The target was a STAS domain protein from Roseimaritima.

Target sequence: MATELSDRVEFSTLGSQLVAKLMDARIVSGRVATQIRERLTTALDRQGSAVRSVRIDLACVEMIGSAGLNELIGFRTRARGQGMTVELTDAQPQVREVLIMTRLDRVFDVPDVFHEEDQTS

Starting minibinder sequence: MPSSRSYREELRRLRRELRETFQAVSIALDIYFSILRALRELRRFPGDPRAQRGIRRLRRIWRRVVDFLYALIERAGRLEAEIERIERAMRR

Folding the sequences together gives this model.
């Protein structure tokens, strides 16, 4: 592991859930996004059968661009291929707005059910 | 029983299609963020009828881009599942 001294993702376990806290405030460059994807993928591939879901904690993230979103989507597709669900939690308001507008909050929060119209207006 | 070469050829094709799908996801996301920036600029002029017409047009385009992005994500999921299936078959 000859990478940066700073850790981009902090991992922990909560029951059968792998928790991955993204430590970067800005996930805009392709390099940062790729490094995050690589850390997430490595951790996913190490999991035994006891882990059935991944929670990605966005509390530290202040800004996310297309590169960051693309790599999170790629991670989700890989995790779903392995039978795992992925949720995003604790997004700051500005990041949450991006997720809602792209409908990605529904893709990660409720992967098998899509609703074009919510009961909220 | 299909040969190892046949499986390797199919995996190469599927991995190429998956890579192309993620290239399309990247393009769709770039378009989405361009629309978001344009909407933000137009919202600076709330009393301007031209800005209001622009907002309505961009929201319609934005919805189609989001629908397309969703379809691409589903396609990527199907490709990943098929790749996994073939990789498992090759180990046996």

Every structure and outcome here comes from computation, and no affinity was measured.

## Candidate 1: F33Y

F33Y was predicted to be deleterious. Phe33, on the binder's first helix, had packed against the target's Gly65, Ser66, Leu69 and Val98. With tyrosine, the complex could not be modelled confidently. The extra hydroxyl may have been awkward to fit into this largely nonpolar patch, at least in this design, and the starting sequence remained the incumbent.

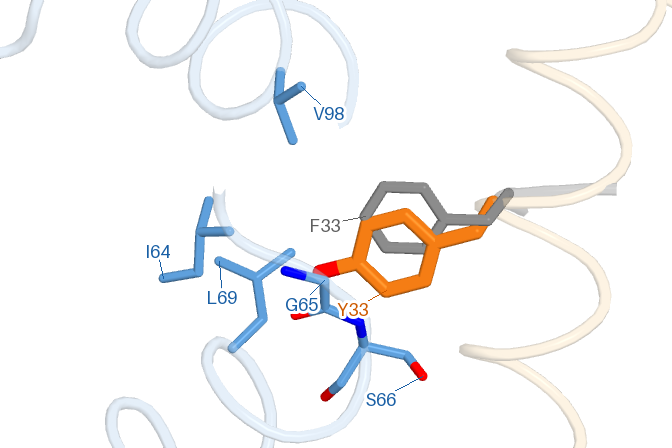
F33Y laid onto the earlier pose near target Gly65, Ser66, Leu69 and Val98, with the old side chain gray, the new one orange and target residues blue. These views use one predicted model apiece and draw its polar contacts as dashes; a bond that most other predictions lack is treated as absent in the text.

## Candidate 2: L29F

The calculation disfavored L29F. One helical turn from Phe33, the binder's Leu29 had rested on target Ser66, Leu69 and Asn70. Phenylalanine kept the position hydrophobic but left the binding pose uncertain, suggesting that a broad, rigid ring fitted this spot less well than leucine.

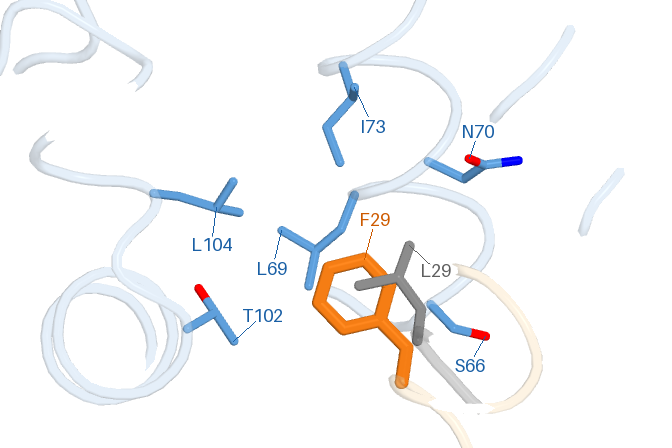
L29F beside target Ser66, Leu69, Asn70 and Ile73.

## Candidate 3: I73D

Predicted affinity decreased with I73D. Ile73 on the binder's second helix had packed against the target's own Ile73, and the aspartate variant had no reliable docked arrangement. Pressing a carboxylate against hydrocarbon strips away water without offering a polar partner, a likely reason for the decline.

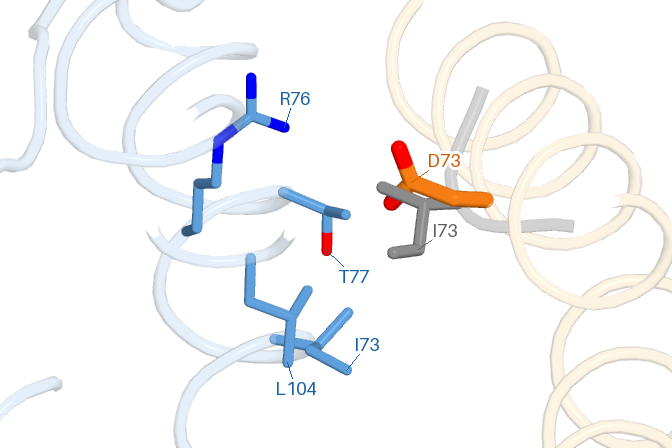
I73D laid onto the earlier pose near target Ile73, Arg76, Thr77 and Leu104.

## Candidate 4: A76R

A76R was predicted to be deleterious. Ala76, on the binder's second helix, had only grazed target Thr77, and with arginine the binder's placement became doubtful. So light a contact explains little, though a long, positive side chain may have been crowded here or repelled by the target's nearby arginines.

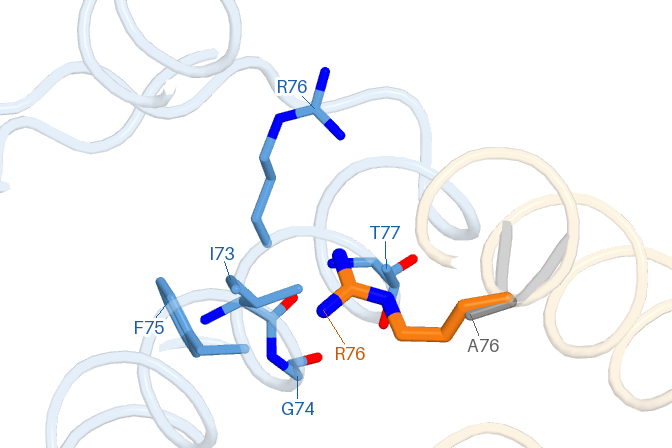
A76R laid onto the earlier pose near target Ile73, Gly74, Arg76 and Thr77.

## Candidate 5: E80N

With E80N, predicted affinity fell. Farther along the second helix, the binder's Glu80 had lain against target Thr77 and Arg78. Asparagine gave no trustworthy model of the complex. It is both shorter and uncharged, so it may have lacked the reach for that surface, the attraction to the arginine, or both.

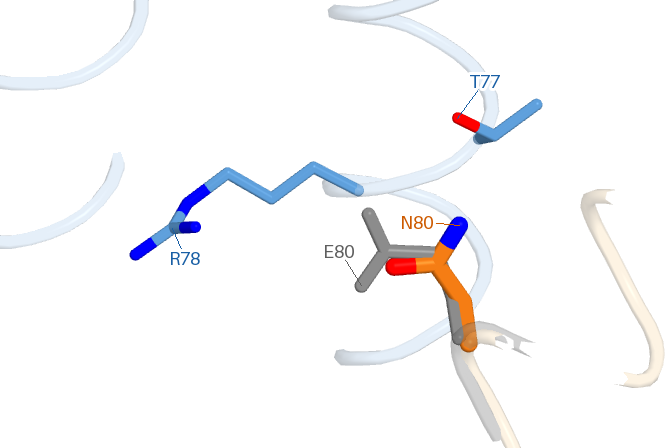
E80N laid onto the earlier pose near target Thr77 and Arg78.

## Candidate 6: L39F

L39F was favored by the calculation and became the incumbent. Neither leucine nor phenylalanine at this position on the binder's first helix made steady contact with the target, so the contacts did not explain the gain. An indirect effect on how the binder's helices packed is one possibility.

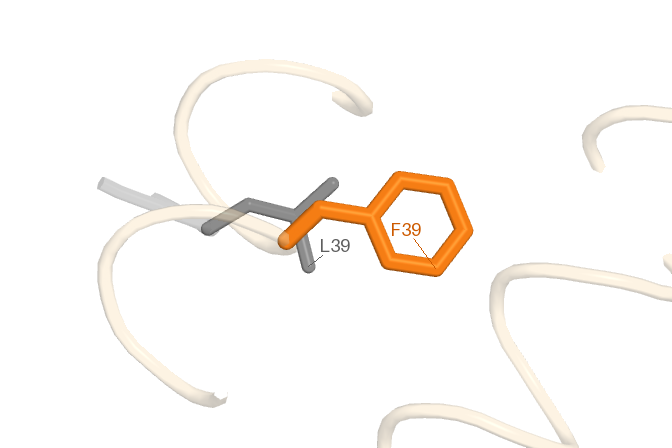
L39F, with no target residue close enough to be drawn.

## Candidate 7: D30T

D30T lowered predicted affinity. Asp30, on the binder's first helix, had formed a hydrogen bond with target Ser66, whereas threonine only brushed that residue. The edit also removed a negative charge and added a branch next to the backbone, which helices tend to dislike, so the missing bond need not have been the cause.

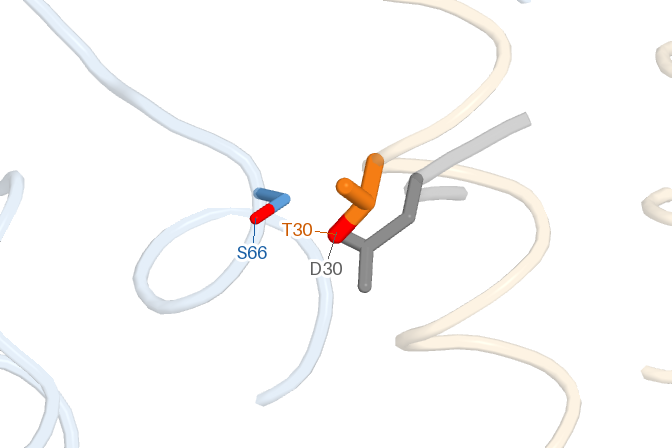
D30T beside target Ser66.

## Candidate 8: E80D

The calculation strongly disfavored E80D. In the incumbent, the binder's Glu80 packed against target Thr77 and Arg78 and formed a salt bridge with the arginine. Aspartate preserved the charge, yet no dependable pose emerged. Together with E80N, this suggested that glutamate's length mattered, since its extra carbon both provides packing surface and carries the charge farther out.

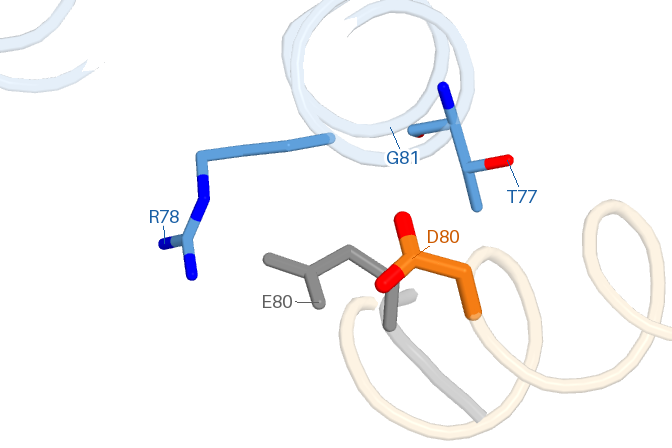
E80D beside target Thr77, Arg78 and Gly81.

## Candidate 9: D30H/A76Y/E80Y

Predicted affinity dropped sharply with D30H/A76Y/E80Y. In the incumbent, binder Asp30 hydrogen-bonded to target Ser66, Ala76 lightly touched Thr77, and Glu80 engaged Thr77 and Arg78. The variant could not be placed on the target with confidence. Losing two acids while adding three rings could have upset both charge and fit, but no single edit could be blamed.

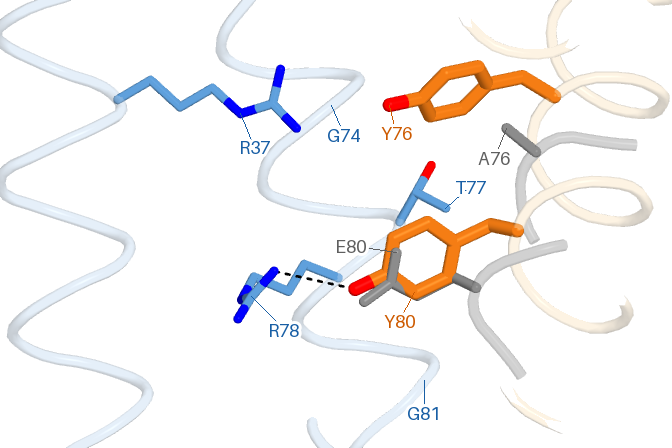
E80Y and A76Y near target Arg37, Gly74, Thr77, Arg78 and Gly81.

## Candidate 10: F33N

F33N was predicted to be highly deleterious. The binder's Phe33 ring had covered target Gly65, Ser66, Leu69 and Val98, and without it the modelled complex was unreliable. A small polar amide probably could not replace the broad hydrophobic face that the ring offered to the leucine and valine.

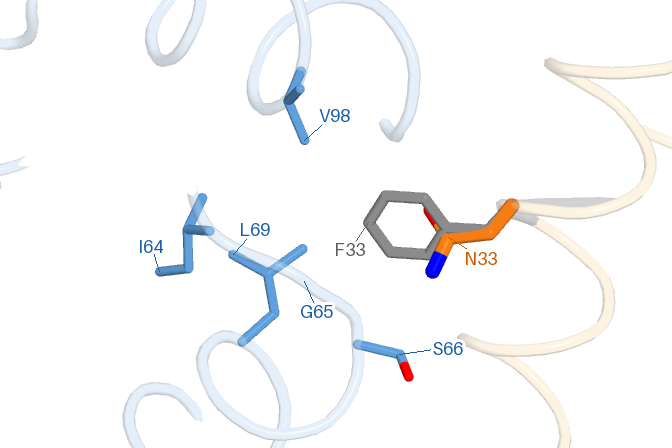
F33N laid onto the earlier pose near target Gly65, Ser66, Leu69 and Val98.

## Candidate 11: G77D

G77D brought a large increase in predicted affinity and was carried forward alongside L39F. Gly77, on the binder's second helix, had scarcely met target Thr77. Aspartate formed salt bridges with target Arg76 and Arg80, and elsewhere the binder's Tyr70 gained packing against target Arg103.

The likely benefit was that a position with no side chain now answered a positive patch on the target. Replacing flexible glycine may also have steadied the helix. The contrast with I73D is useful: one turn away, the same amino acid had displaced a hydrophobic contact and was disfavored.

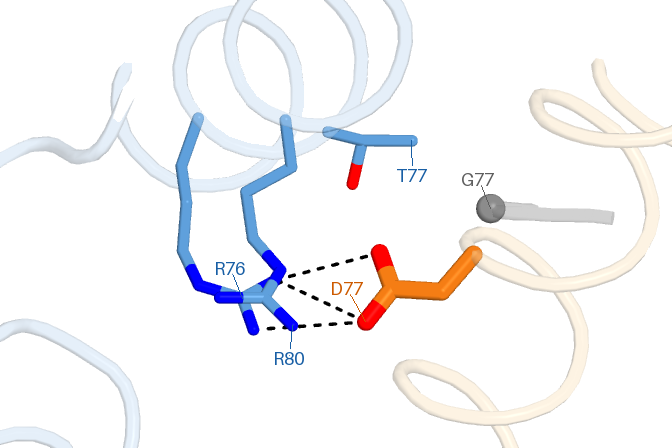
G77D beside target Arg76, Thr77 and Arg80.

## Candidate 12: L36I/W62R/Y70E

L36I/W62R/Y70E was predicted to be beneficial, and all three edits entered the incumbent. On the binder's first helix, position 36 lacked steady target contact both before and after. On the second, Trp62 had packed against target Met101 and Arg103 and hydrogen-bonded to the Met101 backbone, while Arg62 only skimmed Met101. Binder Tyr70 had packed against target Arg103 and Val107 and hydrogen-bonded to the Arg103 backbone. Glu70 instead formed a salt bridge with that loop arginine.

The design thus improved despite giving up aromatic packing. The new charge pair is a plausible contributor, but the edits arrived together and none could be credited alone.

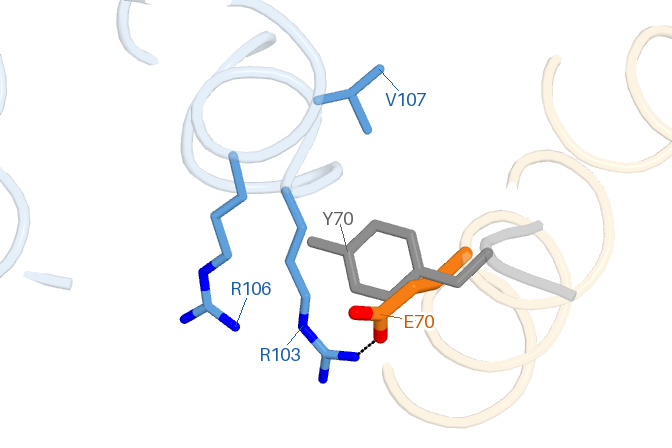
Y70E beside target Arg103, Arg106 and Val107.

## Candidate 13: V25I/Y32N/E70W

V25I/Y32N/E70W was predicted to be neutral, so the incumbent stayed. On the binder's first helix, Ile25 grazed target Asn70 and Ile73 just as valine had. Binder Tyr32 had packed against target Met101 and Thr102, but asparagine retained only Thr102. Trp70 exchanged the salt bridge to target Arg103 for packing on Arg106 and Val107.

Meanwhile, binder Ile36 gained contact with target Val98 and Met101, and binder Phe39 also reached Met101. The new hydrophobic contacts may have offset the losses, though the individual effects could not be separated.

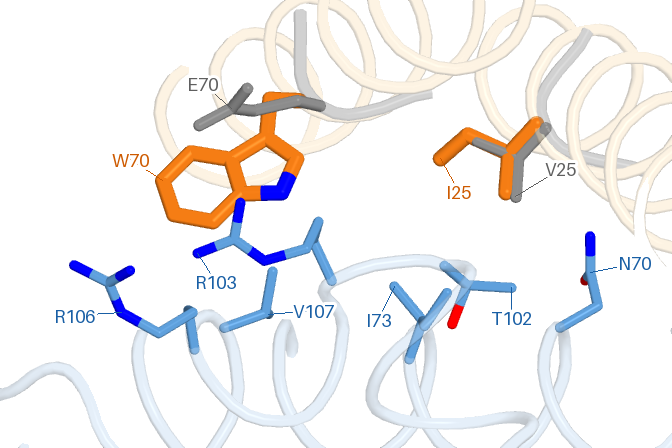
E70W and V25I near target Asn70, Ile73, Arg103, Arg106 and Val107.

## Candidate 14: F33Y

On the current incumbent, F33Y left predicted affinity about the same and was not kept. Like phenylalanine, binder Tyr33 packed against target Gly65, Ser66 and Leu69. It lost Val98 but formed a hydrogen bond to the backbone of target Ile64, apparently an even trade. The same edit had been disfavored in the starting design, so its effect depended on the rest of the binder. Perhaps the improved interface could better absorb a small disturbance.

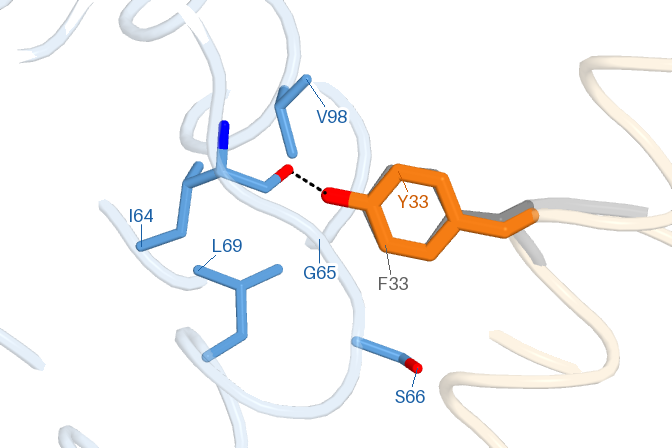
F33Y beside target Ile64, Gly65, Ser66, Leu69 and Val98.

## Candidate 15: D30E

The calculation was indifferent to D30E, and Asp30 was retained. Binder Glu30 made only glancing contact with target Ser66, losing aspartate's hydrogen bond, so that bond appeared dispensable here. Threonine had lost it too and was disfavored. Glutamate's negative charge or better fit to a helix might account for the difference, although the two edits were made on different incumbents.

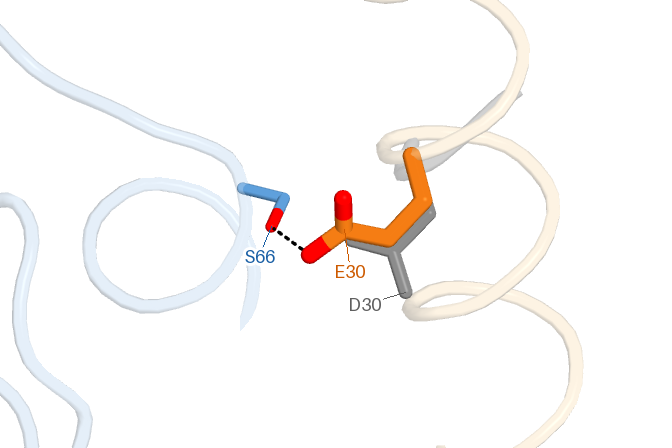
D30E beside target Ser66.

## Candidate 16: E84R

E84R was predicted to be neutral and was not adopted. Late in the binder's second helix, glutamate and arginine both packed against target Gly81, although with arginine the binder's Glu80 lost its packing on target Arg78. Tolerance of a charge reversal suggested that position 84 supplied a peripheral contact that either long side chain could make.

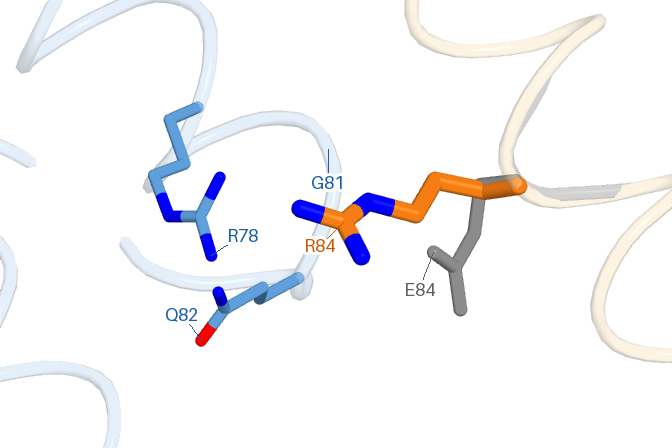
E84R beside target Arg78, Gly81 and Gln82.

## Candidate 17: S26L

S26L caused a large decrease in predicted affinity. Ser26, on the binder's first helix, had only just reached target Asn70. Leucine packed against both Ser66 and Asn70, while binder Glu80 lost its packing on target Arg78. That distant loss had also accompanied the neutral E84R, so it was an unconvincing explanation alone. More likely, a bulky hydrophobic group crowded polar target residues or shifted the helix. More contact did not mean a better design.

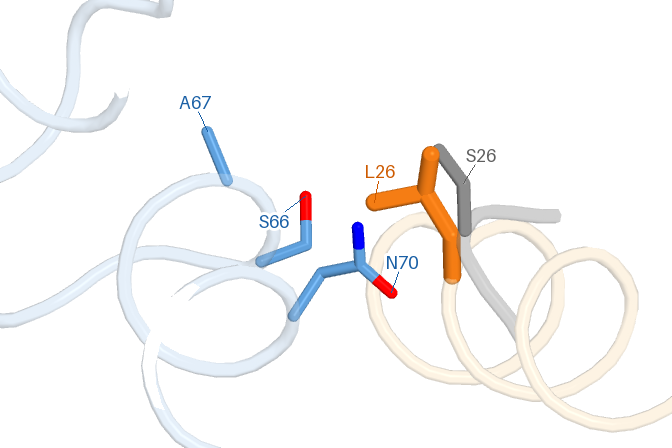
S26L beside target Ser66, Ala67 and Asn70.

## Candidate 18: L29Q

L29Q was strongly disfavored by the calculation. The binder's Leu29 had nestled against target Ser66, Leu69 and Asn70, and glutamine left the binding arrangement unresolved. With both a larger ring and a polar side chain disfavored here, the site appeared to need leucine's shape as well as its hydrophobicity.

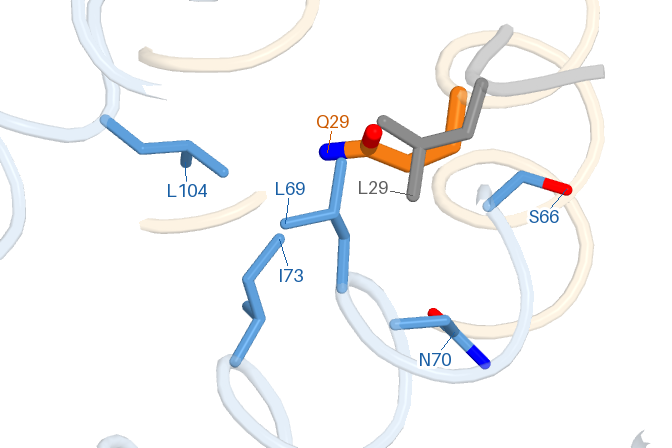
L29Q beside target Ser66, Leu69, Asn70, Ile73 and Leu104.

## The final design

The best design overall was candidate 12, carrying L36I/L39F/W62R/Y70E/G77D. Its predicted affinity was far above that of the starting sequence, and its interface was modelled with confidence.

Final sequence: MPSSRSYREELRRLRRELRETFQAVSIALDIYFSIIRAFRELRRFPGDPRAQRGIRRLRRIRRRVVDFLEALIERADRLEAEIERIERAMRR

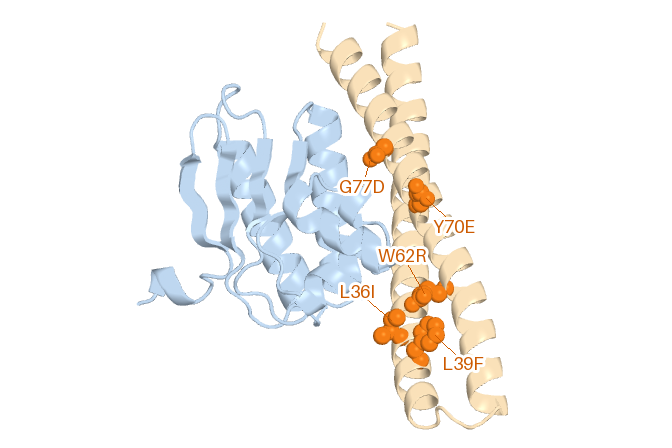
The whole final complex, with the target pale blue, the binder pale orange and side chains that differ from the start as orange spheres.

## What this target wants from a binder

The predictions favored a closely fitted hydrophobic center. That meant leucine at binder position 29 against target Ser66, Leu69 and Asn70, an aromatic ring at 33 over Gly65, Leu69 and Val98, and isoleucine at 73 against target Ile73 and Val107. Phenylalanine was the safer ring at 33. Binder Phe22 also packed on target Ile73, Gly74 and Thr77, and Val66 on Thr102 and Arg103, though neither was varied. Binder Tyr32 covered target Met101 and Thr102.

Around that center, the calculation favored acids placed within reach of the target's arginines. The clearest case was binder Asp77, which paired with target Arg76 in the final model. Binder position 80 preferred the full length of glutamate beside target Thr77 and Arg78. Binder Asp67 and Glu70 both paired with target Arg103, although neither was tested alone. Position 30 accepted either acid, and position 84 either charge.

The changes to avoid, by these predictions, were polar replacements for the hydrophobic side chains at binder positions 29, 33 and 73, a shorter side chain at 80, threonine at 30, and added bulk such as leucine at 26, phenylalanine at 29 or arginine at 76.